The target was a STAS/SEC14 domain-containing protein.

Target sequence: MAPDGHIVLVLPPGEVVTGTMAAAANDEVGRLAGIRKMPMLLVLTGVEAVTRSARTVFSSAQSLAAVAVLGMTPVDRVIANFLLGGTVQPCPTRYFSSEQEALGWLKRKSVA

Starting antibody Fv, with each chain numbered sequentially: VH: QVQLQESGPGLVKPSQTLSLTCSFSGFSLLLSVQIFGWIRQPSGKGLEWLAYIHWDGIKGYNPSLKSRLTISKDTSKNQVSLKITSVTAADTAVYFCARIFFNSFDYWGQGTLVTVSS VL: DIQMTQSTSSLSASVGDRVTITCRASQRIDEQLAWYQQKPGKAVKLLIYYGSELQSGVPSRFSGSGSGTDYTLTISSLQQEDFATYFCQQGQSLPWTFGQGTKLEIK

Co-folded model of the target and the binder:
Amino acid sequence: MAPDGHIVLVLPPGEVVTGTMAAAANDEVGRLAGIRKMPMLLVLTGVEAVTRSARTVFSSAQSLAAVAVLGMTPVDRVIANFLLGGTVQPCPTRYFSSEQEALGWLKRKSVA
Amino acid sequence: QVQLQESGPGLVKPSQTLSLTCSFSGFSLLLSVQIFGWIRQPSGKGLEWLAYIHWDGIKGYNPSLKSRLTISKDTSKNQVSLKITSVTAADTAVYFCARIFFNSFDYWGQGTLVTVSS
Amino acid sequence: DIQMTQSTSSLSASVGDRVTITCRASQRIDEQLAWYQQKPGKAVKLLIYYGSELQSGVPSRFSGSGSGTDYTLTISSLQQEDFATYFCQQGQSLPWTFGQGTKLEIK
Repeated sequence: MAPDGHIVLVLPPGEVVTGTMAAAANDEVGRLAGIRKMPMLLVLTGVEAVTRSARTVFSSAQSLAAVAVLGMTPVDRVIANFLLGGTVQPCPTRYFSSEQEALGWLKRKSVA
Repeated sequence: QVQLQESGPGLVKPSQTLSLTCSFSGFSLLLSVQIFGWIRQPSGKGLEWLAYIHWDGIKGYNPSLKSRLTISKDTSKNQVSLKITSVTAADTAVYFCARIFFNSFDYWGQGTLVTVSS
Repeated sequence: DIQMTQSTSSLSASVGDRVTITCRASQRIDEQLAWYQQKPGKAVKLLIYYGSELQSGVPSRFSGSGSGTDYTLTISSLQQEDFATYFCQQGQSLPWTFGQGTKLEIK
């Protein structure tokens, strides 16, 4: 987790992300953010799959200022589309295939 | 490579149910995570989003039409279907199916005209 | 519902011209904006997503810009095949909505 400016959440590469794992991640994000709305980098690079229950948990995520979803491969992009498509996100949320672009976007969203 | 093809009745009488089918092929990635939708365009008018379906069964509908719309899938046939009940002349349009890509539509079928007429 | 307004319904231009088409949302859409090209008898084509990202296979003369409520599609040097109708679409909230279209015609 980055100490300045944003939260980094790395999903486990090579694994299926379950609703239980998503809920635990959301609890940790809430603990790190406290009462502040924080921007977050969500890294899903190399994740095998995301379950329906995990998608539901992430789409109801707590107060964040913005979420950048980072992936690298065409498989990552398809998984991200499943995660984000057809849902109303509670904050600005966008997929990136470049970490530098993702971080730049988060910085712009964190400026009040 | 990605191909979508609409199929429909062409002509439907008022008050009947309009049934549309979208057949697709060329999806080399995980089909179980694909999202498809329906859009229509009345003659000389704008585009109207109707519905989406996640291949895992989760659905969304345009609220203005929700009571009359049913979207469904048939995984054995690689098809997505849309039904519109109680049609009127206002339902006359070209109907498109499309793949959804980050809440946009990256591949579209050619469209099929449906005319509602007595 | 978020209304998408394309203030110009028809635009005349010549091959080689720089063309700008605008789209305004009735509320902020956080770059959840796409641009489409529609030609008679052809499948609709996605040009731009996320307000500025070029779809694979789309010529680099197409570009998108904007933020908040105001978005622009630019064609830097118009080609013969670019005469078509162009639509914007917001993906921020359901129902997803489209602009009414801008028809680009030969001058």

Every structure and outcome below reflects a computer model's view of the interface, and none was measured at the bench.

## Round 1: light Y50D

By the model's reckoning, the light Y50D variant was a weaker binder than the running best, which at this point was the starting design. The replacement traded an aromatic ring in CDR-L2 for a short, negatively charged side chain. Neither design could be placed reliably on the target, so no particular contact could be blamed. Light Tyr50 stayed.

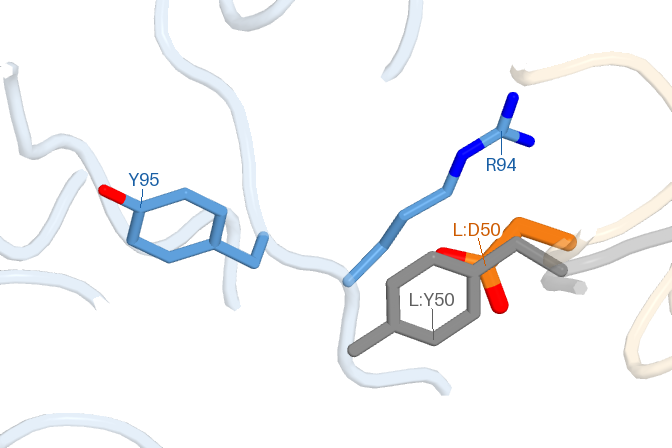
Light Y50D is shown with the old side chain in gray, the new one in orange, and target Arg94 and Tyr95 in blue. In every panel, a dashed line is a polar contact in that particular model; the discussion ignores those that don't recur across predictions.

## Round 2: heavy I35S

Heavy I35S, when placed in the running best, seemed unfavorable to predicted binding. Serine is smaller and more polar than isoleucine, so CDR-H1 gave up some hydrophobic bulk. With the binding mode uncertain before and after, a loss of packing was only a guess. The replacement was dropped.

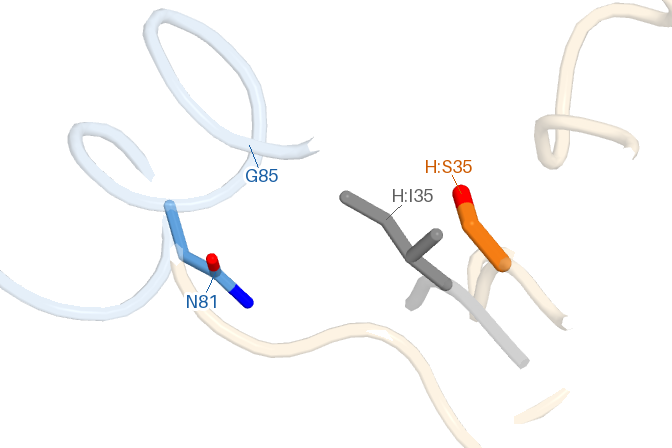
Heavy I35S is shown with target Asn81 and Gly85.

## Round 3: light Y50V

In modelled binding, the light Y50V variant underperformed the running best. Unlike aspartate, valine brought no charge to this CDR-L2 position, which suggested that losing the tyrosine was the shared problem. The complexes were too uncertain to confirm this, and the starting design was retained.

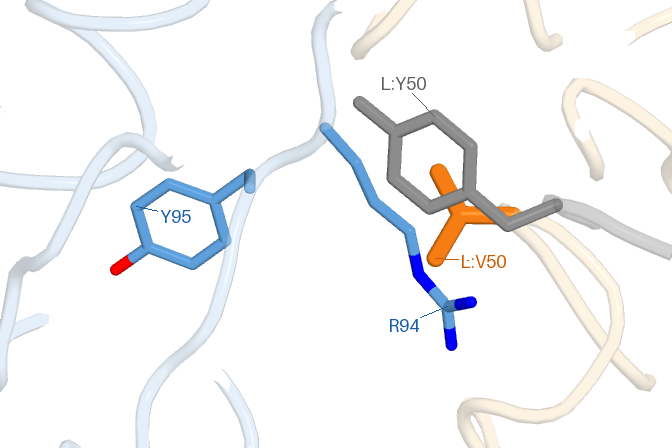
Light Y50V appears alongside target Arg94 and Tyr95.

## Round 4: heavy F102Q

Variant heavy F102Q behaved as a compromised binder in the prediction. Glutamine put a flexible polar amide where CDR-H3 had carried a flat hydrophobic ring. The ring may have been useful, although neither structure offered trustworthy contacts to show how. Heavy Phe102 was kept.

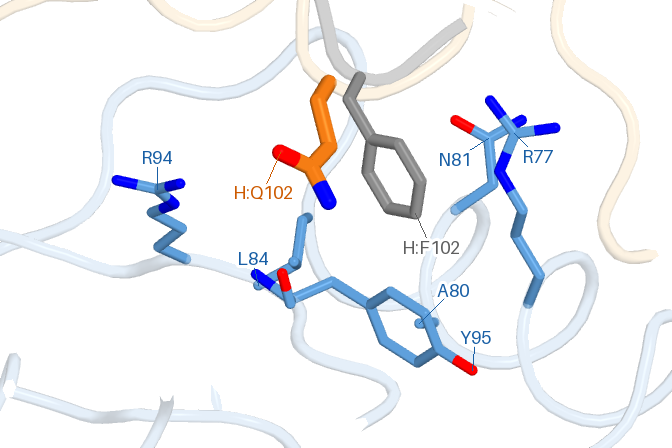
Heavy F102Q is shown with target Arg77, Ala80, Asn81, Leu84, Arg94 and Tyr95.

## Round 5: heavy L29W

Heavy L29W was evaluated next, and this binder was predicted to bind about as strongly as the running best. The variant could be placed on the target, unlike its parent, but the new CDR-H1 tryptophan made no consistent contact there. A larger side chain need not help if it finds nothing to rest against. The replacement was not carried forward.

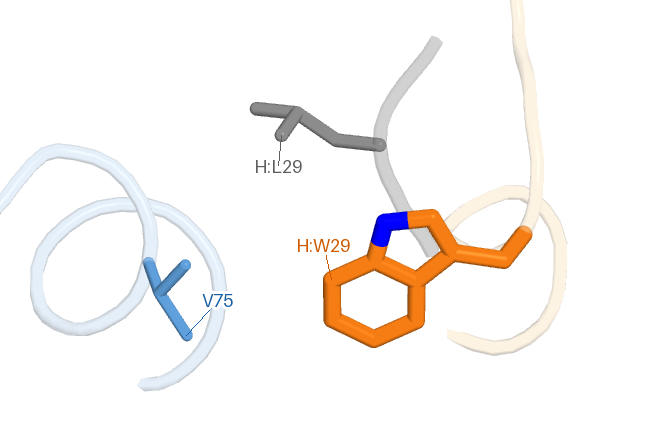
Heavy L29W is shown with target Val75, with the old binder laid onto the new pose.

## Round 6: heavy L30T

The heavy L30T variant's computed affinity probably stayed level with that of the running best. Threonine made this CDR-H1 position smaller and more polar. Neither version settled into a well-defined complex, so the contacts could not explain the tolerance. Heavy Leu30 remained.

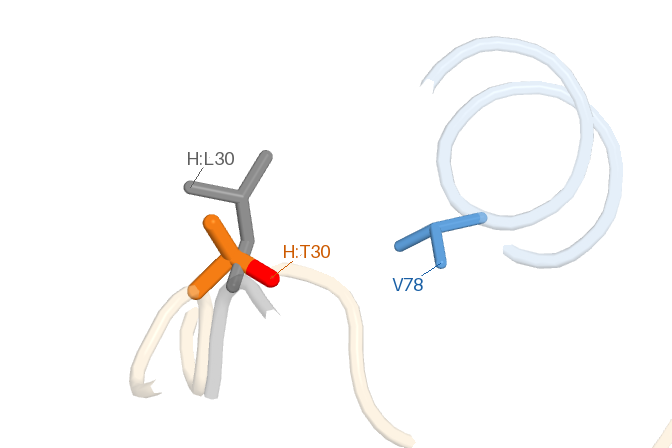
Heavy L30T appears with target Val78.

## Round 7: light Q55E

The model rated the light Q55E variant a weaker binder than the running best. Glutamate has nearly the shape of glutamine but carries a negative charge. That charge may have been unwelcome, though there was no dependable binding geometry to say why. The starting design remained the running best.

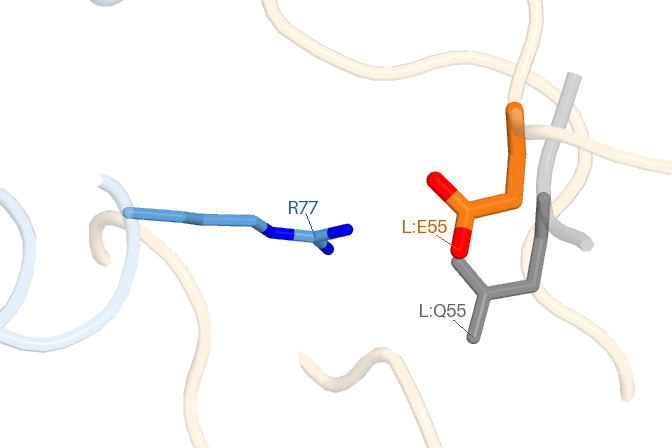
Light Q55E is shown with target Arg77.

## Round 8: heavy V33Y

Placed in the running best, heavy V33Y appeared favorable to modelled binding. Whereas the valine design had no reliable placement, heavy Tyr33 in CDR-H1 lay against target Val78 and Phe82 and hydrogen-bonded to the backbone of target Val50.

Tyrosine combines a broad ring with a polar tip, which plausibly let it cover a hydrophobic patch on the helix while reaching the adjacent loop. This variant became the running best.

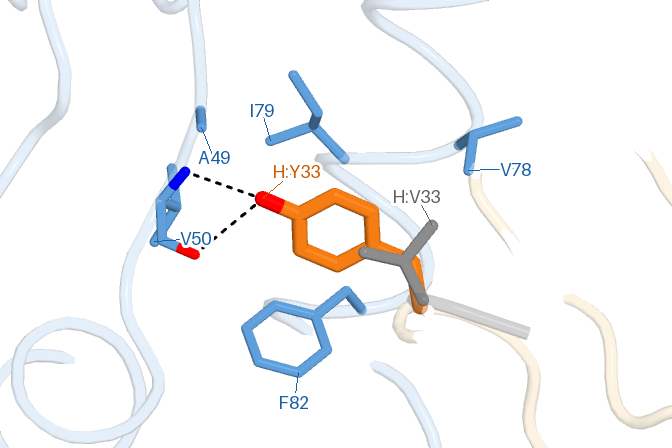
Heavy V33Y is shown with target Ala49, Val50, Val78, Ile79 and Phe82.

## Round 9: light L94V

The light L94V variant's predicted binding roughly paralleled that of the running best. Light Leu94 in CDR-L3 had touched target Val88, whereas the shorter valine kept no regular contact with the target. That touch was apparently worth little, a reminder that contacts do not all carry equal weight. The leucine stayed.

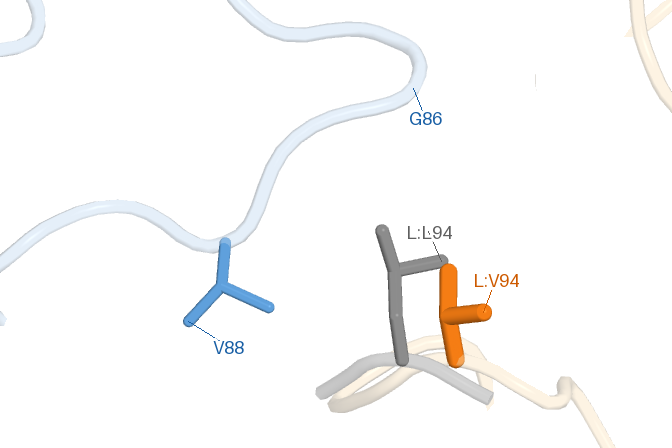
Light L94V appears alongside target Gly86 and Val88.

## Round 10: light Y50V

Variant light Y50V, now built on the design carrying heavy Tyr33, behaved as a poorer binder in the model. Light Tyr50 had rested against target Arg94 and hydrogen-bonded to the backbone of target Tyr95, both on a strand. With valine, the antibody's position on the target became uncertain.

Valine has neither a ring to lay along arginine nor a hydroxyl to reach the backbone. Aspartate lacks both too, so the same reasoning could cover the earlier results here. The replacement was discarded.

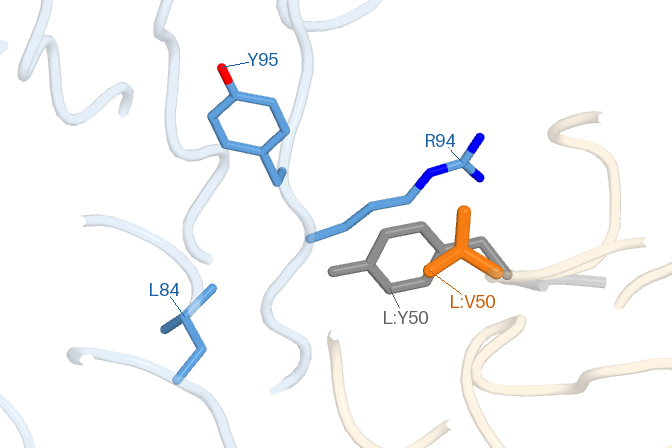
Light Y50V is shown with target Leu84, Arg94 and Tyr95.

## Round 11: heavy I58D

On evaluation, the heavy I58D variant was predicted to bind far more strongly than the running best. Heavy Ile58 in CDR-H2 had simply leaned on target Arg52, while the aspartate formed salt bridges with target Arg52 and Arg55. Nearby, heavy Asp56 lost its own salt bridge to Arg52.

Matching this positively charged patch with a carboxylate probably more than repaid that loss. Heavy Asp58 joined heavy Tyr33 in the running best.

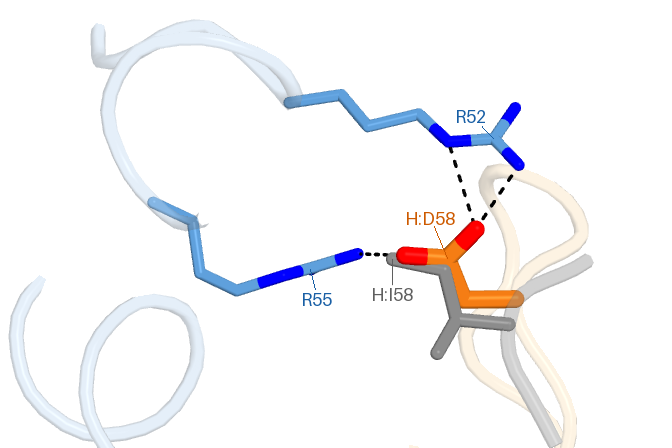
Heavy I58D is shown with target Arg52 and Arg55.

## Round 12: heavy F101L

The heavy F101L variant's computed affinity probably rose above that of the running best. Phenylalanine and leucine both lay against target Arg77 from this CDR-H3 position. The difference appeared elsewhere, as the framework residue light Tyr49 gained a hydrogen bond to the same arginine.

The smaller leucine may have left room for that bond, which shows why a replacement's neighbors deserve inspection too. Heavy Leu101 was carried forward.

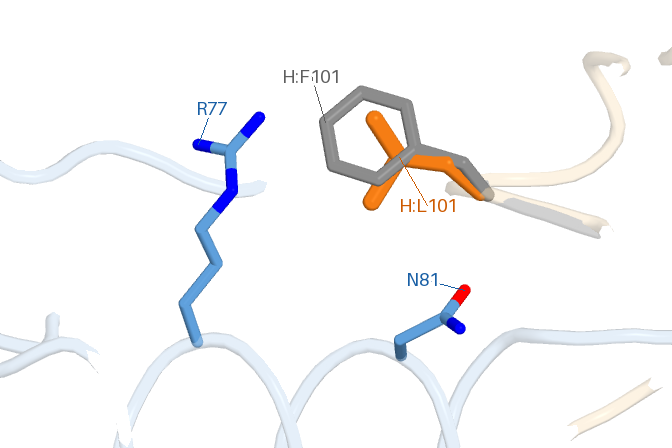
Heavy F101L appears with target Arg77 and Asn81.

## Round 13: heavy D56P

By the model's estimate, the heavy D56P variant was a weaker binder than the running best. Heavy Asp56 in CDR-H2 had formed a salt bridge with target Arg55 and sat against target Arg52, hydrogen-bonding to it through its own backbone. Proline held no lasting contact. Heavy Asp58 also lost its salt bridge to Arg52, and light Gln32 its hydrogen bond to the backbone of target Thr93.

New packing of heavy Trp55 on target Arg52 and a salt bridge from light Glu31 to target Arg94 evidently did not compensate. Proline removed a charge and may also have reshaped the loop. The aspartate was kept.

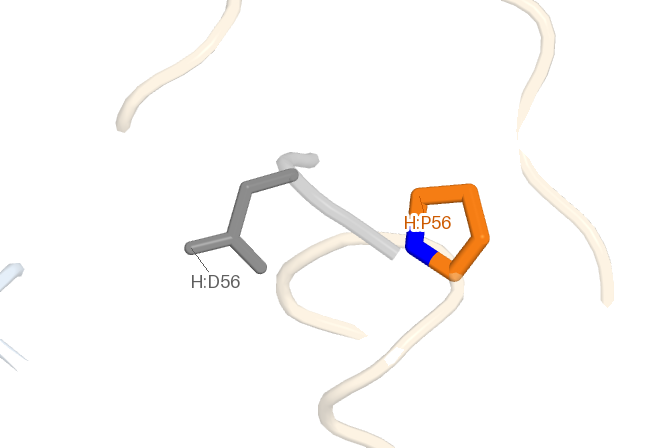
Heavy D56P is shown with the old binder laid onto the new pose and no target residue near enough to draw.

## Round 14: heavy F102L

Heavy F102L seemed to work against predicted binding when introduced into the running best. Heavy Phe102 had nestled among target Arg77, Ala80, Asn81 and Leu84 on the helix and Tyr95 on the strand. Leucine kept the backbone hydrogen bond to Asn81 but packed against only Asn81 and Tyr95.

Heavy Asp56 regained its salt bridge to target Arg52, and heavy Leu101 now touched target Asn81, yet the less completely filled pocket probably mattered more. The exchange that had suited the neighboring position was not adopted here.

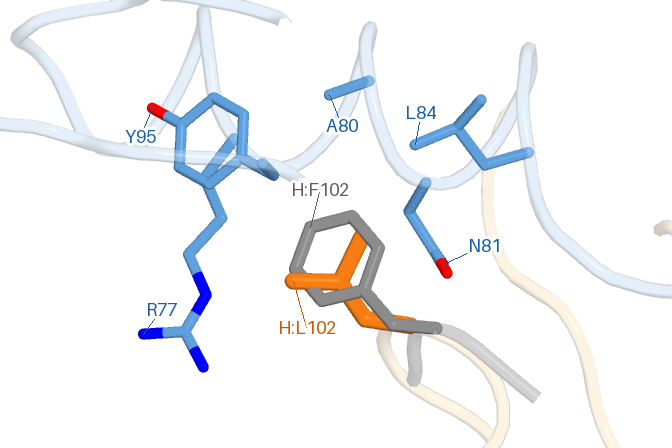
Heavy F102L is shown with target Arg77, Ala80, Asn81, Leu84 and Tyr95.

## Round 15: heavy N103I

The heavy N103I variant's modelled binding fell short of that of the running best. Heavy Asn103 in CDR-H3 had hydrogen-bonded to the backbone of target Gly86. Isoleucine, whose side chain cannot form such a bond, found no stable partner on the target. Light Leu94 gained a contact with target Val88, but that was apparently a poor substitute. The asparagine stayed.

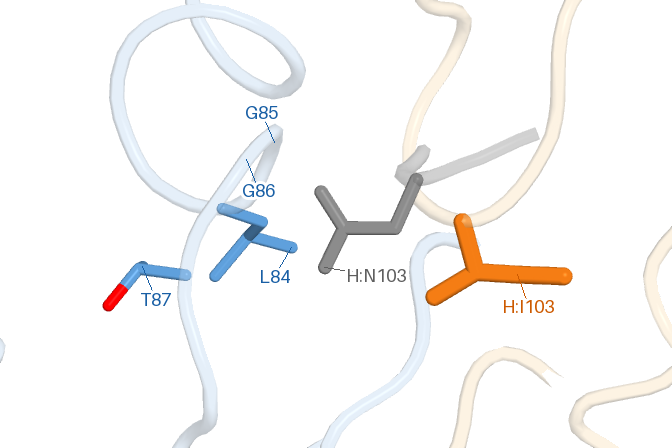
Heavy N103I appears alongside target Leu84, Gly85, Gly86 and Thr87.

## Round 16: heavy F102E

Variant heavy F102E behaved as a severely compromised binder in the prediction. Phenylalanine had fitted between the target's helix and strand, whereas the glutamate variant could no longer be placed with confidence.

Although target Arg77 might have offered an opposite charge, burying a carboxylate beside target Ala80, Leu84 and Tyr95 would probably be costly. Together with the glutamine and leucine results, this pointed to a need for a large hydrophobic ring. The replacement was rejected.

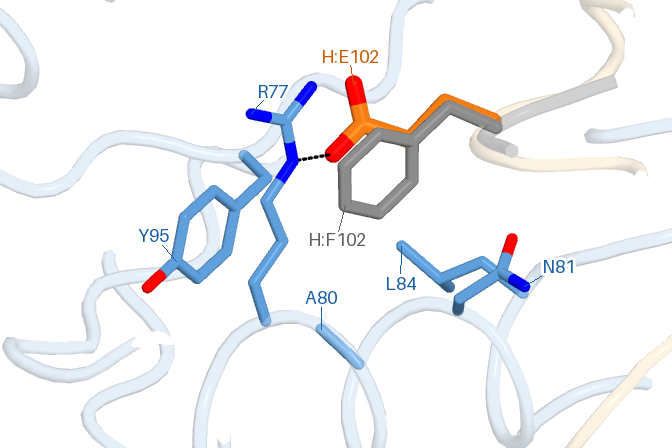
Heavy F102E is shown with target Arg77, Ala80, Asn81, Leu84 and Tyr95.

## The final design and what the predictions favored

The best design overall came from round 12 and carried heavy V33Y, I58D and F101L. It was predicted to bind far better than the start, with moderate confidence in its modelled interface.

Final sequence: VH: QVQLQESGPGLVKPSQTLSLTCSFSGFSLLLSYQIFGWIRQPSGKGLEWLAYIHWDGDKGYNPSLKSRLTISKDTSKNQVSLKITSVTAADTAVYFCARILFNSFDYWGQGTLVTVSS VL: DIQMTQSTSSLSASVGDRVTITCRASQRIDEQLAWYQQKPGKAVKLLIYYGSELQSGVPSRFSGSGSGTDYTLTISSLQQEDFATYFCQQGQSLPWTFGQGTKLEIK

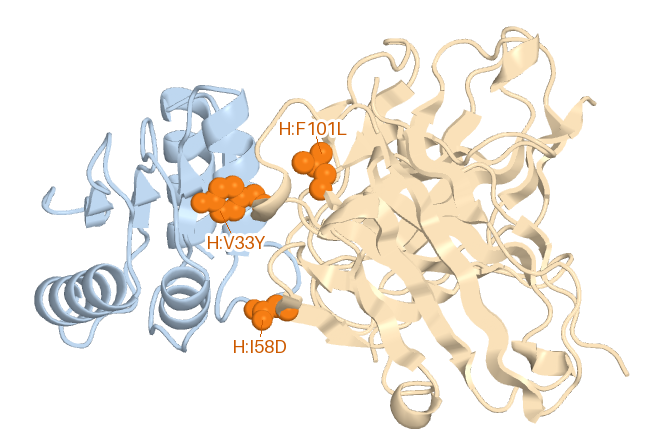
The whole final complex is shown with the target in pale blue, the binder in pale orange and the side chains that differ from the start as orange spheres.

The predictions favored aromatic side chains at the main anchors: tyrosine at heavy 33 against target Val78 and Phe82, phenylalanine at heavy 102 between the helix and target Tyr95, and tyrosine at light 50 along target Arg94. At heavy 101, beside target Arg77, they preferred the smaller leucine to phenylalanine. At heavy 35 they preferred isoleucine, which lay against target Asn81 and Gly85 in the final model, to serine.

Among polar contacts, they favored aspartates at heavy 56 and 58 facing target Arg52 and Arg55, and asparagine at heavy 103 to hydrogen-bond to the backbone of target Gly86. The replacements tried at heavy 29, heavy 30 and light 94 made little difference. The changes to avoid, on these predictions, were removing the anchoring rings, placing proline at heavy 56, isoleucine at heavy 103 or glutamate at light 55, and above all putting a negative charge at heavy 102.